# Side-chain swaps in a nanobody against 2-dehydro-3-deoxy-D-gluconate 5-dehydrogenase

Target, 2-dehydro-3-deoxy-D-gluconate 5-dehydrogenase from Alphaproteobacteria: MTYPAFDLTGKTALVTGGNSGIGLGMAEALARADADICIWGTNEQKNSLASEKLTRHGIKVLALQCDVAVETAVEDAFAKTLDALGQVDAWFCQCRCRRVGQVLR

Starting nanobody, numbered sequentially along the chain: QVQLQESGGGLVQAGGSLRLSCAVSGITVSDAAMYWYRQAPGKQRELVAIIYRRGDLEYADSAKGRFTISRDNTKNTVYLQMDNLKPEDTAVYYCNAFRDRRDYWGQGTQVTVSS

Modelled complex:
Amino acid sequence: MTYPAFDLTGKTALVTGGNSGIGLGMAEALARADADICIWGTNEQKNSLASEKLTRHGIKVLALQCDVAVETAVEDAFAKTLDALGQVDAWFCQCRCRRVGQVLR
Amino acid sequence: QVQLQESGGGLVQAGGSLRLSCAVSGITVSDAAMYWYRQAPGKQRELVAIIYRRGDLEYADSAKGRFTISRDNTKNTVYLQMDNLKPEDTAVYYCNAFRDRRDYWGQGTQVTVSS
Repeated sequence: MTYPAFDLTGKTALVTGGNSGIGLGMAEALARADADICIWGTNEQKNSLASEKLTRHGIKVLALQCDVAVETAVEDAFAKTLDALGQVDAWFCQCRCRRVGQVLR
Repeated sequence: QVQLQESGGGLVQAGGSLRLSCAVSGITVSDAAMYWYRQAPGKQRELVAIIYRRGDLEYADSAKGRFTISRDNTKNTVYLQMDNLKPEDTAVYYCNAFRDRRDYWGQGTQVTVSS
């Protein structure tokens, strides 16, 4: 039984720090609601493992290496996210991502 | 109207190389994010490589150091150079273009790597 009240089909969620811990948990919950997922994280191995887990939900997954403390890295990762997924409908940031909030303004 | 046609698959011995081609019509390859995916029997489709519109590249861990994605804008074609092939690379390889929030898929080309 899925979560009918959380049907996110056609939506794209970006989760910074989504390769482990609470971030991955949020990404998995969103994927169960059928959202396409992009995760940003600094560790490529964790990114790859998280991508494998998320892909099991049958949604589009992109995992990018990104240090959100570095403005040019954020700008580059966001351009790739939009290029690959077309949109970001929701943004979940569990760290101090001041620059990311400015991009969505 | 958009069509993607993969070619270059076949049977190859372990350690060998293949070059896959994806000929594209109806869109320009530099105006779309271009992907290679693969699907082995009984497994889910997995991402192999991306070339973004800006020209940046991404690879799955399984492909890093062995596979190279590229594109030729004059031939409107995307390539996947696969070196040091292993039996676990055996799969149907699919080209995918993403443009205007729509996915376009080729029919796939079989790659079989014998030990």

All structures and binding changes were computed by a model that predicts and rates each variant's interface, and none was measured.

## Design 1: I50M + F98Q

I50M + F98Q decreased predicted affinity relative to the starting nanobody, the initial reference. Binder F98, in CDR3, had packed against target A84, L85 and G86, whereas I50, in CDR2, had only grazed target L62. The variant could not be placed with confidence. Polar glutamine may have suited that largely nonpolar patch poorly, although the two swaps could not be separated.

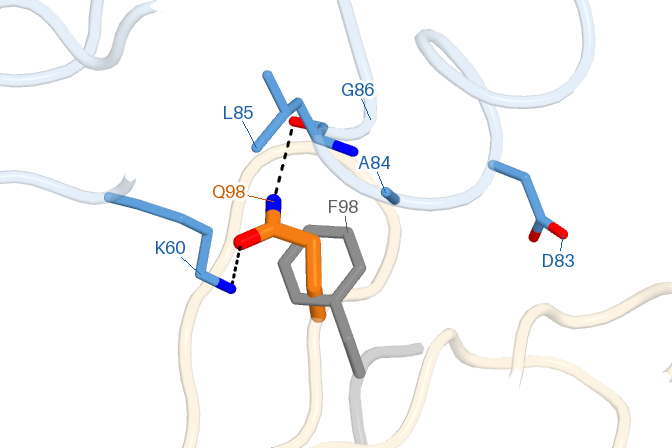
F98Q beside target A84, L85 and G86, with the old side chain in gray, the new one in orange and target residues in blue. The close-ups each come from a single predicted structure, whose polar contacts are dashed; some don't hold up in repeat predictions, and the text doesn't count them.

## Design 2: Y35K + Y52R

With Y35K + Y52R, the modelled interaction became weaker. In the reference, Y35 of CDR1 hydrogen-bonded to the backbone of target A84, and Y52 of CDR2 lay against target K80 and D83. No reliable binding mode emerged for the variant. Replacing both rings with flexible cations, near a surface that carries its own lysines, could have cost packing and added repulsion.

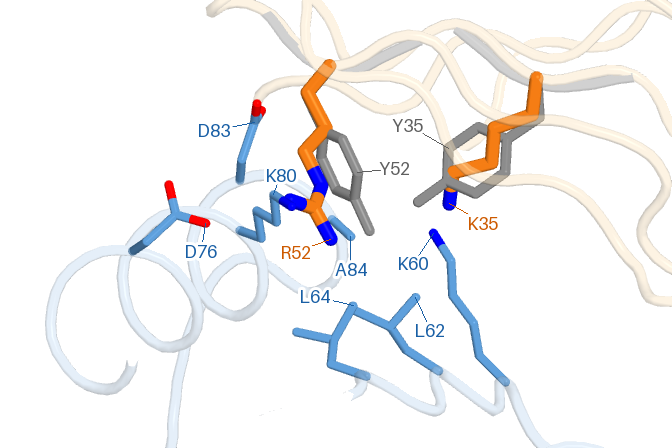
Y52R and Y35K, overlaid on the reference pose, with target K60, K80, D83 and A84.

## Design 3: I50V + D56F

The pair I50V + D56F produced a predicted loss. Binder D56, in CDR2, had packed against target K80 while sitting near the like charge of target D76. Phenylalanine removed that repulsion in principle, but also any attraction to the lysine, and valine shortened a side chain that scarcely reached target L62. The resulting pose was too uncertain to implicate either swap.

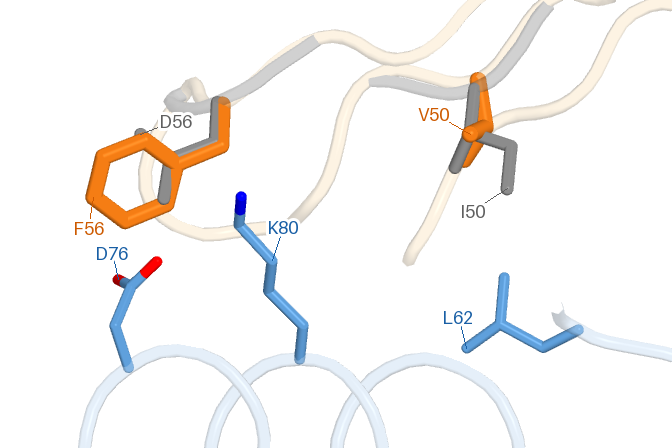
D56F and I50V, overlaid on the reference pose, with target L62, D76 and K80.

## Design 4: I50F + F98D

Predicted affinity decreased with I50F + F98D. No dependable pose was found to replace that of the reference, in which binder F98 covered target A84, L85 and G86. A carboxylate is costly to bury against such residues, which offered one explanation. The bulkier ring at binder position 50, beside target L62, offered another.

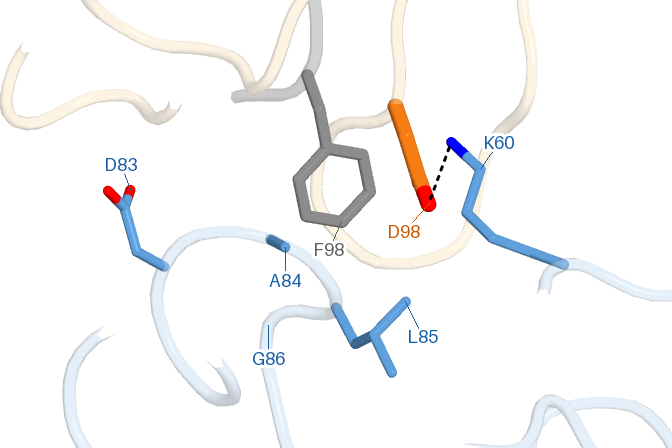
F98D with target K60, A84, L85 and G86.

## Design 5: R53Y

R53Y alone weakened the modelled interaction. Binder R53, in CDR2, had engaged target D83 through packing, a salt bridge and a backbone hydrogen bond. With tyrosine, the complex was no longer confidently predicted. A rigid, uncharged ring was probably a poor partner for this helical aspartate.

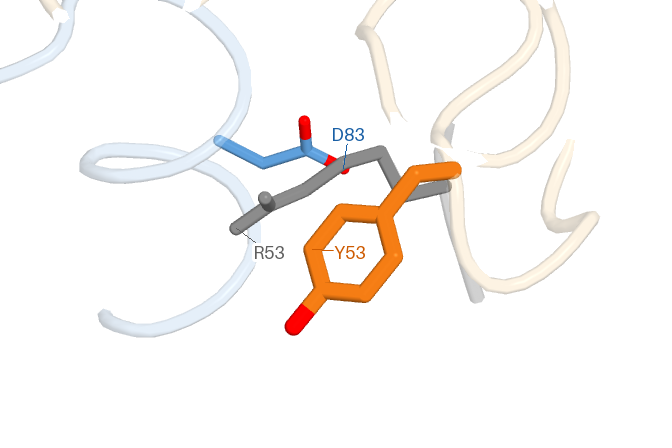
R53Y beside target D83.

## Design 6: Y35R + F98W

A predicted loss followed Y35R + F98W. Both original binder residues had met target A84, Y35 by a hydrogen bond to its backbone and F98 by packing. The variant's placement was uncertain. Tryptophan may have crowded the site, or arginine may have been repelled by nearby target K60.

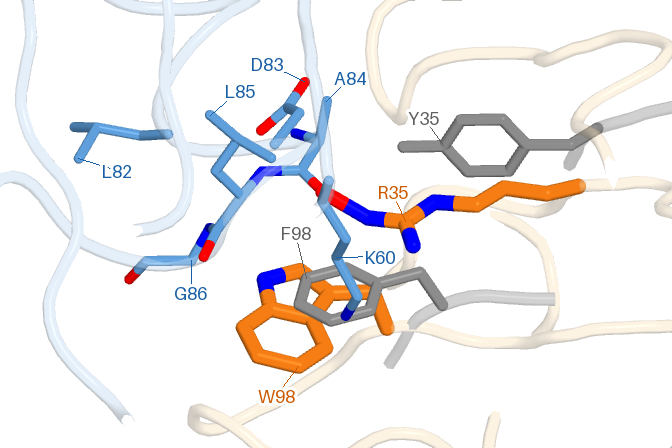
F98W and Y35R with target K60, A84, L85 and G86.

## Design 7: Y52T

The single swap Y52T decreased predicted affinity. The tyrosine had rested on K80 and D83, which lie about one turn apart on a target helix, and without it the nanobody had no well-defined pose. Threonine retained a hydroxyl but presumably lacked the reach and flat surface to cover both residues.

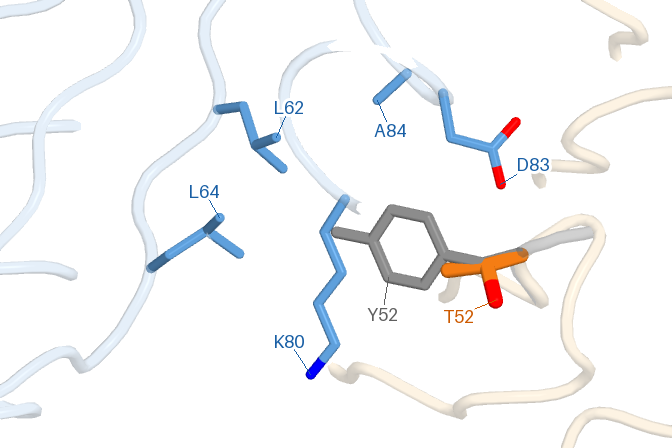
Y52T, overlaid on the reference pose, with target K80 and D83.

## Design 8: R53S + F98M

With R53S + F98M, the modelled interaction became stronger. Binder S53 kept the backbone hydrogen bond to target D83 and replaced the salt bridge with a side-chain hydrogen bond. M98 packed against target K60 and L85, rather than A84, L85 and G86. Elsewhere, binder A33 gained a backbone hydrogen bond to D83 and binder N96 a hydrogen bond to K60, while binder E58 lost its salt bridge to target K80.

A compact polar residue and a flexible nonpolar one may have let the loops settle better, though neither swap was tested alone. This design became the reference.

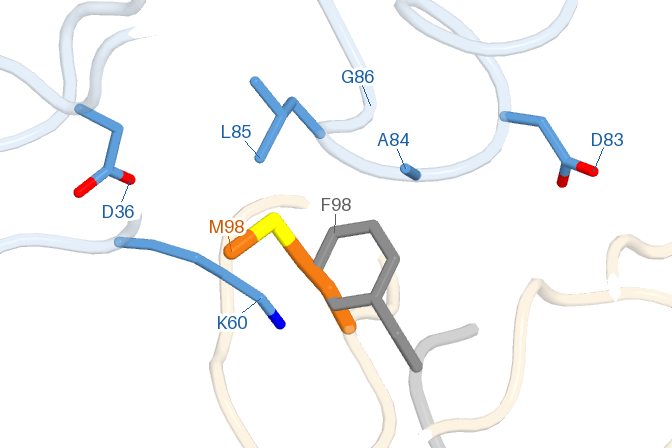
F98M with target K60, A84, L85 and G86.

## Design 9: Y52N + R54K

Y52N + R54K caused a large predicted loss. Binder Y52 had packed on target K80 and D83, and R54, also in CDR2, had formed a salt bridge with target D76. The model could not settle on a pose for the variant. Because lysine preserved the charge, removal of the ring seemed the likelier cause, in line with Y52T, but a contribution from R54K was not excluded.

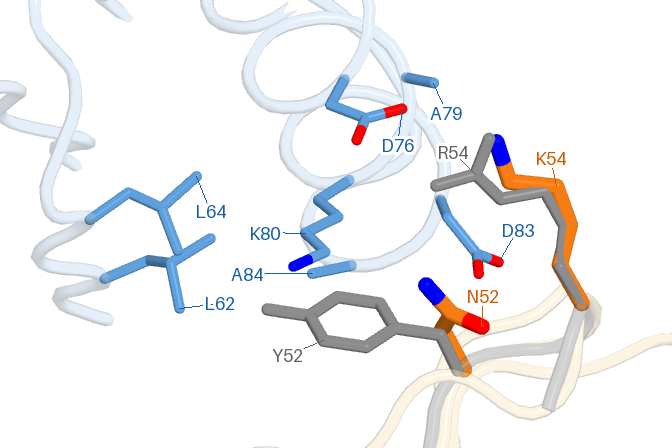
Y52N and R54K, overlaid on the reference pose, with target D76, K80 and D83.

## Design 10: A33N

Predicted affinity decreased sharply with A33N. Binder A33, in CDR1, had fitted against target D83 and A84 and hydrogen-bonded to D83 through its backbone. Asparagine left no credible pose, suggesting that there was little room for more than a methyl group against the helix.

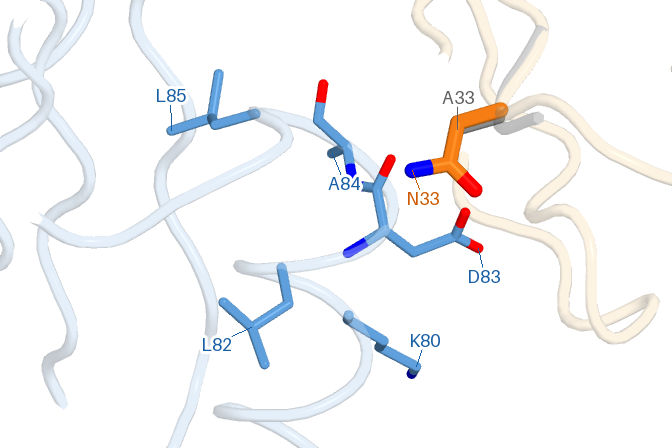
A33N, overlaid on the reference pose, with target D83 and A84.

## Design 11: E58D + R101K

The swaps E58D + R101K gave a predicted gain. In CDR2, E58 had only brushed target A63 and L64, whereas D58 formed a salt bridge with target K80. In CDR3, R101 had contacted target Q87 and formed a salt bridge with D89, but sat near the like charge of K11. K101 instead packed on target G10 and Q87, hydrogen-bonded to T12 and the L85 backbone, and paired with D36.

Both swaps conserved charge, so the benefit probably came from better placement of the charged groups, with the share of each unknown. Both were carried into the new reference.

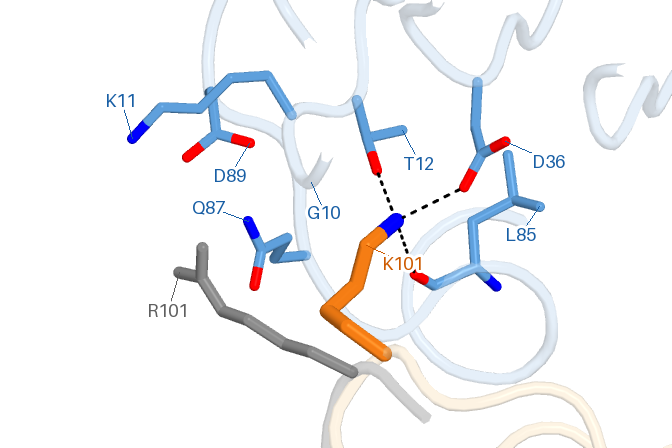
R101K with target G10, K11, T12, D36, L85, Q87 and D89.

## Design 12: A33L + S53K

The modelled interaction was much weaker with A33L + S53K. Binder A33 had packed against target D83 and A84, and S53 had hydrogen-bonded to D83. Although lysine could in principle pair with that aspartate, no trustworthy pose was obtained. Two larger side chains may have overfilled the space around D83.

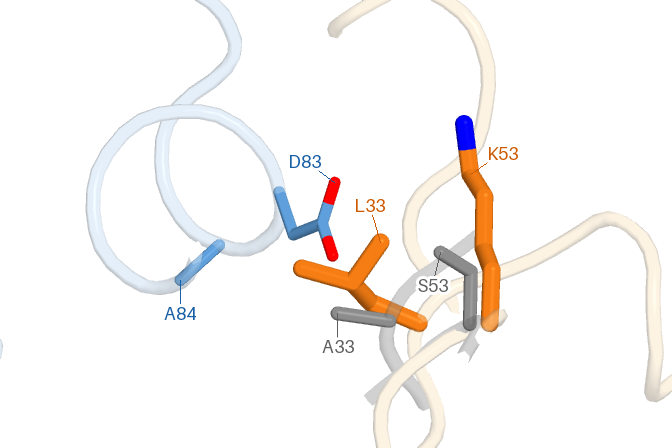
A33L and S53K with target D83 and A84.

## Design 13: Y52S

Y52S led to a large decrease in predicted affinity. The packing of binder Y52 on target K80 and D83 gave way to an unresolved binding mode. As with threonine, a small hydroxyl-bearing side chain did not substitute for tyrosine, which pointed to the ring as the important feature.

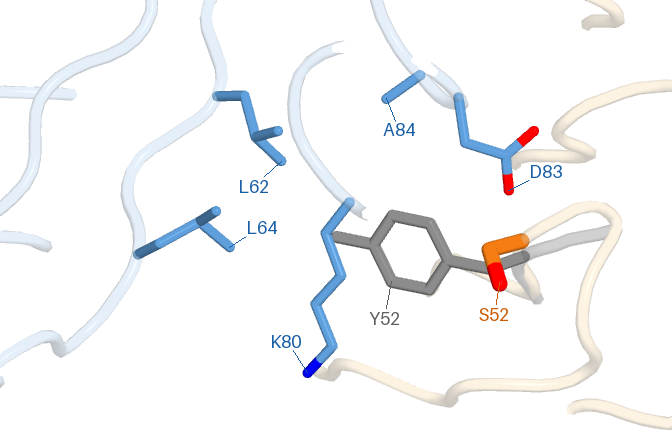
Y52S, overlaid on the reference pose, with target K80 and D83.

## Design 14: R99I

R99I increased predicted affinity. Neither arginine nor isoleucine at this CDR3 position touched the target consistently, so the contacts did not explain the gain. An indirect effect on loop shape or overall charge was possible. The swap was retained in the reference.

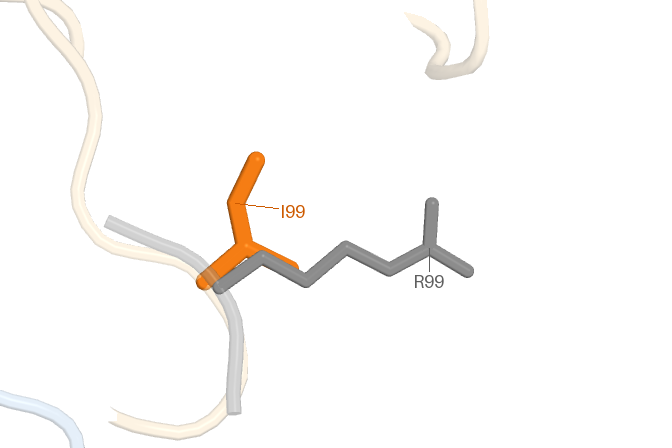
R99I, with no target residue close enough to be drawn.

## Design 15: A33N

A33N, now made in the updated reference, again produced a large predicted loss. Alanine had still packed against target D83 and A84, and asparagine again left the nanobody's position in doubt. The intervening swaps had apparently not made this site more accommodating.

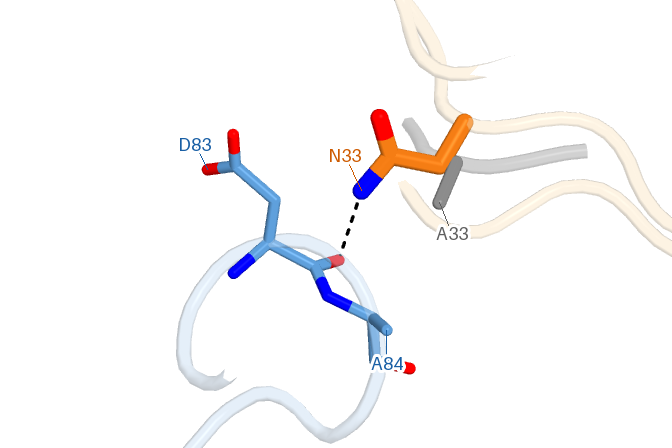
A33N beside target D83 and A84.

## Design 16: N96Y

With N96Y, the modelled interaction became far weaker. Binder N96, in CDR3, had hydrogen-bonded to target K60, whereas tyrosine only packed against it. Binder Y35 also lost its packing on K60, and K101 lost its contact with target G10 and its salt bridge to D36. New packing between framework Q44 and target R56 did not compensate. The ring seemed to have removed a useful polar contact and disturbed its neighbours.

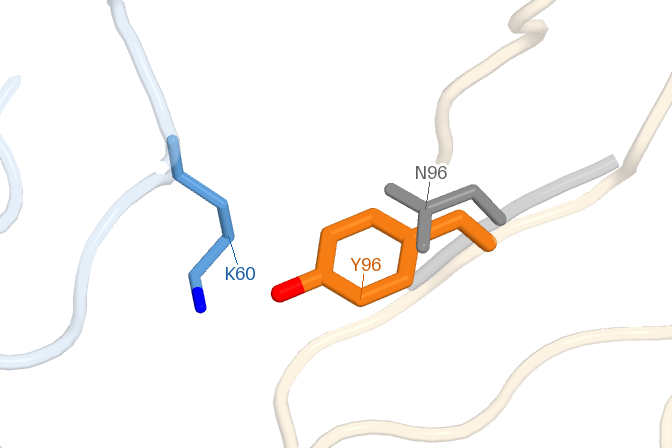
N96Y beside target K60.

## Design 17: A32G + A33L

A32G + A33L strongly decreased predicted affinity. In CDR1, A32 had made only marginal contact with target D83, while A33 had packed on D83 and A84. The variant had no convincing pose. Glycine may have loosened the loop, but the recurrence of leucine in a large loss was consistent with a size limit at position 33.

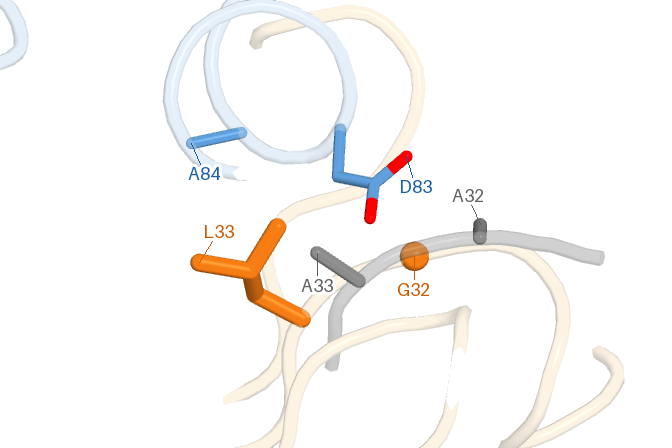
A33L and A32G with target D83 and A84.

## Design 18: A32H + Y35M

A predicted gain accompanied A32H + Y35M. Binder H32, like the alanine, hardly reached target D83. M35 kept the packing on target A84 but gave up the tyrosine's hydrogen bond to that backbone and its contact with K60. Framework Y37 now packed on target K60, and framework Q44 shifted from target T55 to R56 and G58. Binder D58 lost its salt bridge to target K80, while binder D61 no longer lay near the like charge of target E44.

The pattern suggested a modest repositioning of the nanobody, which could not be assigned to either swap. This design became the reference.

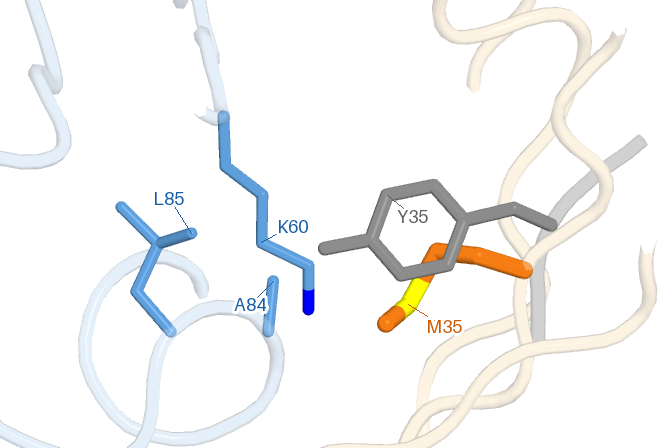
Y35M with target K60, A84 and L85.

## Design 19: A33K

The swap A33K made the modelled interaction much weaker. Binder A33 had packed on target D83 and A84, with a backbone hydrogen bond to D83, and lysine left the pose undetermined. Even a charge complementary to D83 was not tolerated, which again suggested that size governed this position.

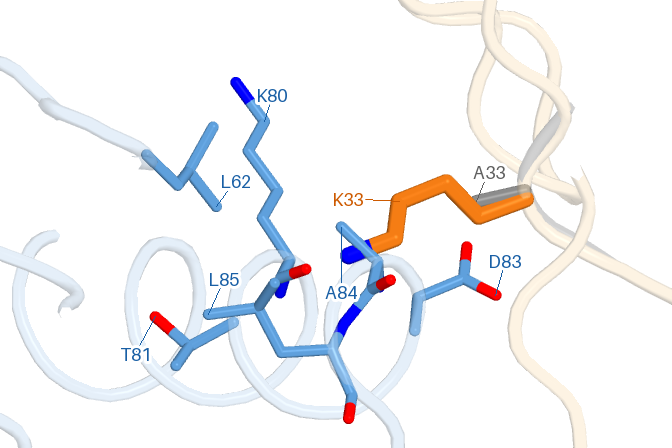
A33K, overlaid on the reference pose, with target K80, D83 and A84.

## What the predictions favored against this target

Design 18 was the best overall, with a confidently modelled interface and a large increase in predicted affinity over the start. It carried A32H + Y35M + R53S + E58D + F98M + R99I + R101K.

Final sequence: QVQLQESGGGLVQAGGSLRLSCAVSGITVSDHAMMWYRQAPGKQRELVAIIYSRGDLDYADSAKGRFTISRDNTKNTVYLQMDNLKPEDTAVYYCNAMIDKRDYWGQGTQVTVSS

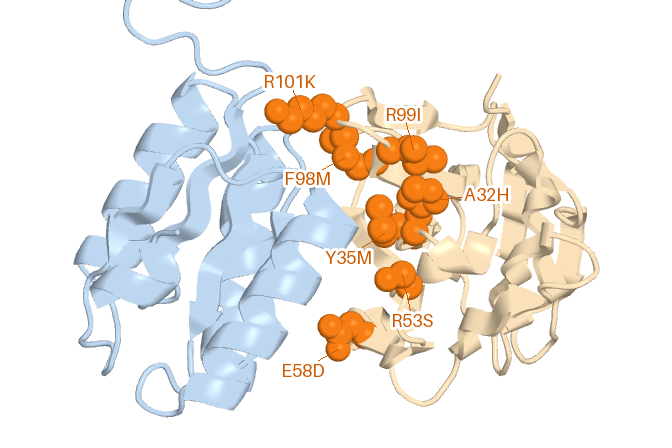
The final complex, with the target in pale blue, the binder in pale orange and the side chains that differ from the start as orange spheres.

The modelled interface centred on the target helix running from D76 to L85. Against it, the predictions favored a very small side chain at binder position 33, an aromatic ring at 52 across target K80 and D83, and a compact hydrogen-bonding residue at 53 for D83. Flexible, nonpolar methionines at 35 and 98 covered target A84, L85 and G86. The preferences at 35, 53 and 98 were less certain, since each retained swap arrived with a partner.

Target K60 formed a second anchor, with a hydrogen bond from binder N96, a salt bridge from D103 and packing from framework Y37 and W105. Complementary charges completed the interface: binder R54 paired with target D76, binder D56 with target K80, and binder K64 with target E44. Isoleucine was preferred over arginine at binder position 99 without any steady contact.

The predictions argued most clearly against enlarging binder A33, replacing Y52 with a small polar residue, or putting tyrosine at 53 or 96. Cations at 35, and glutamine, aspartate or tryptophan at 98, also accompanied predicted losses, though only in paired swaps.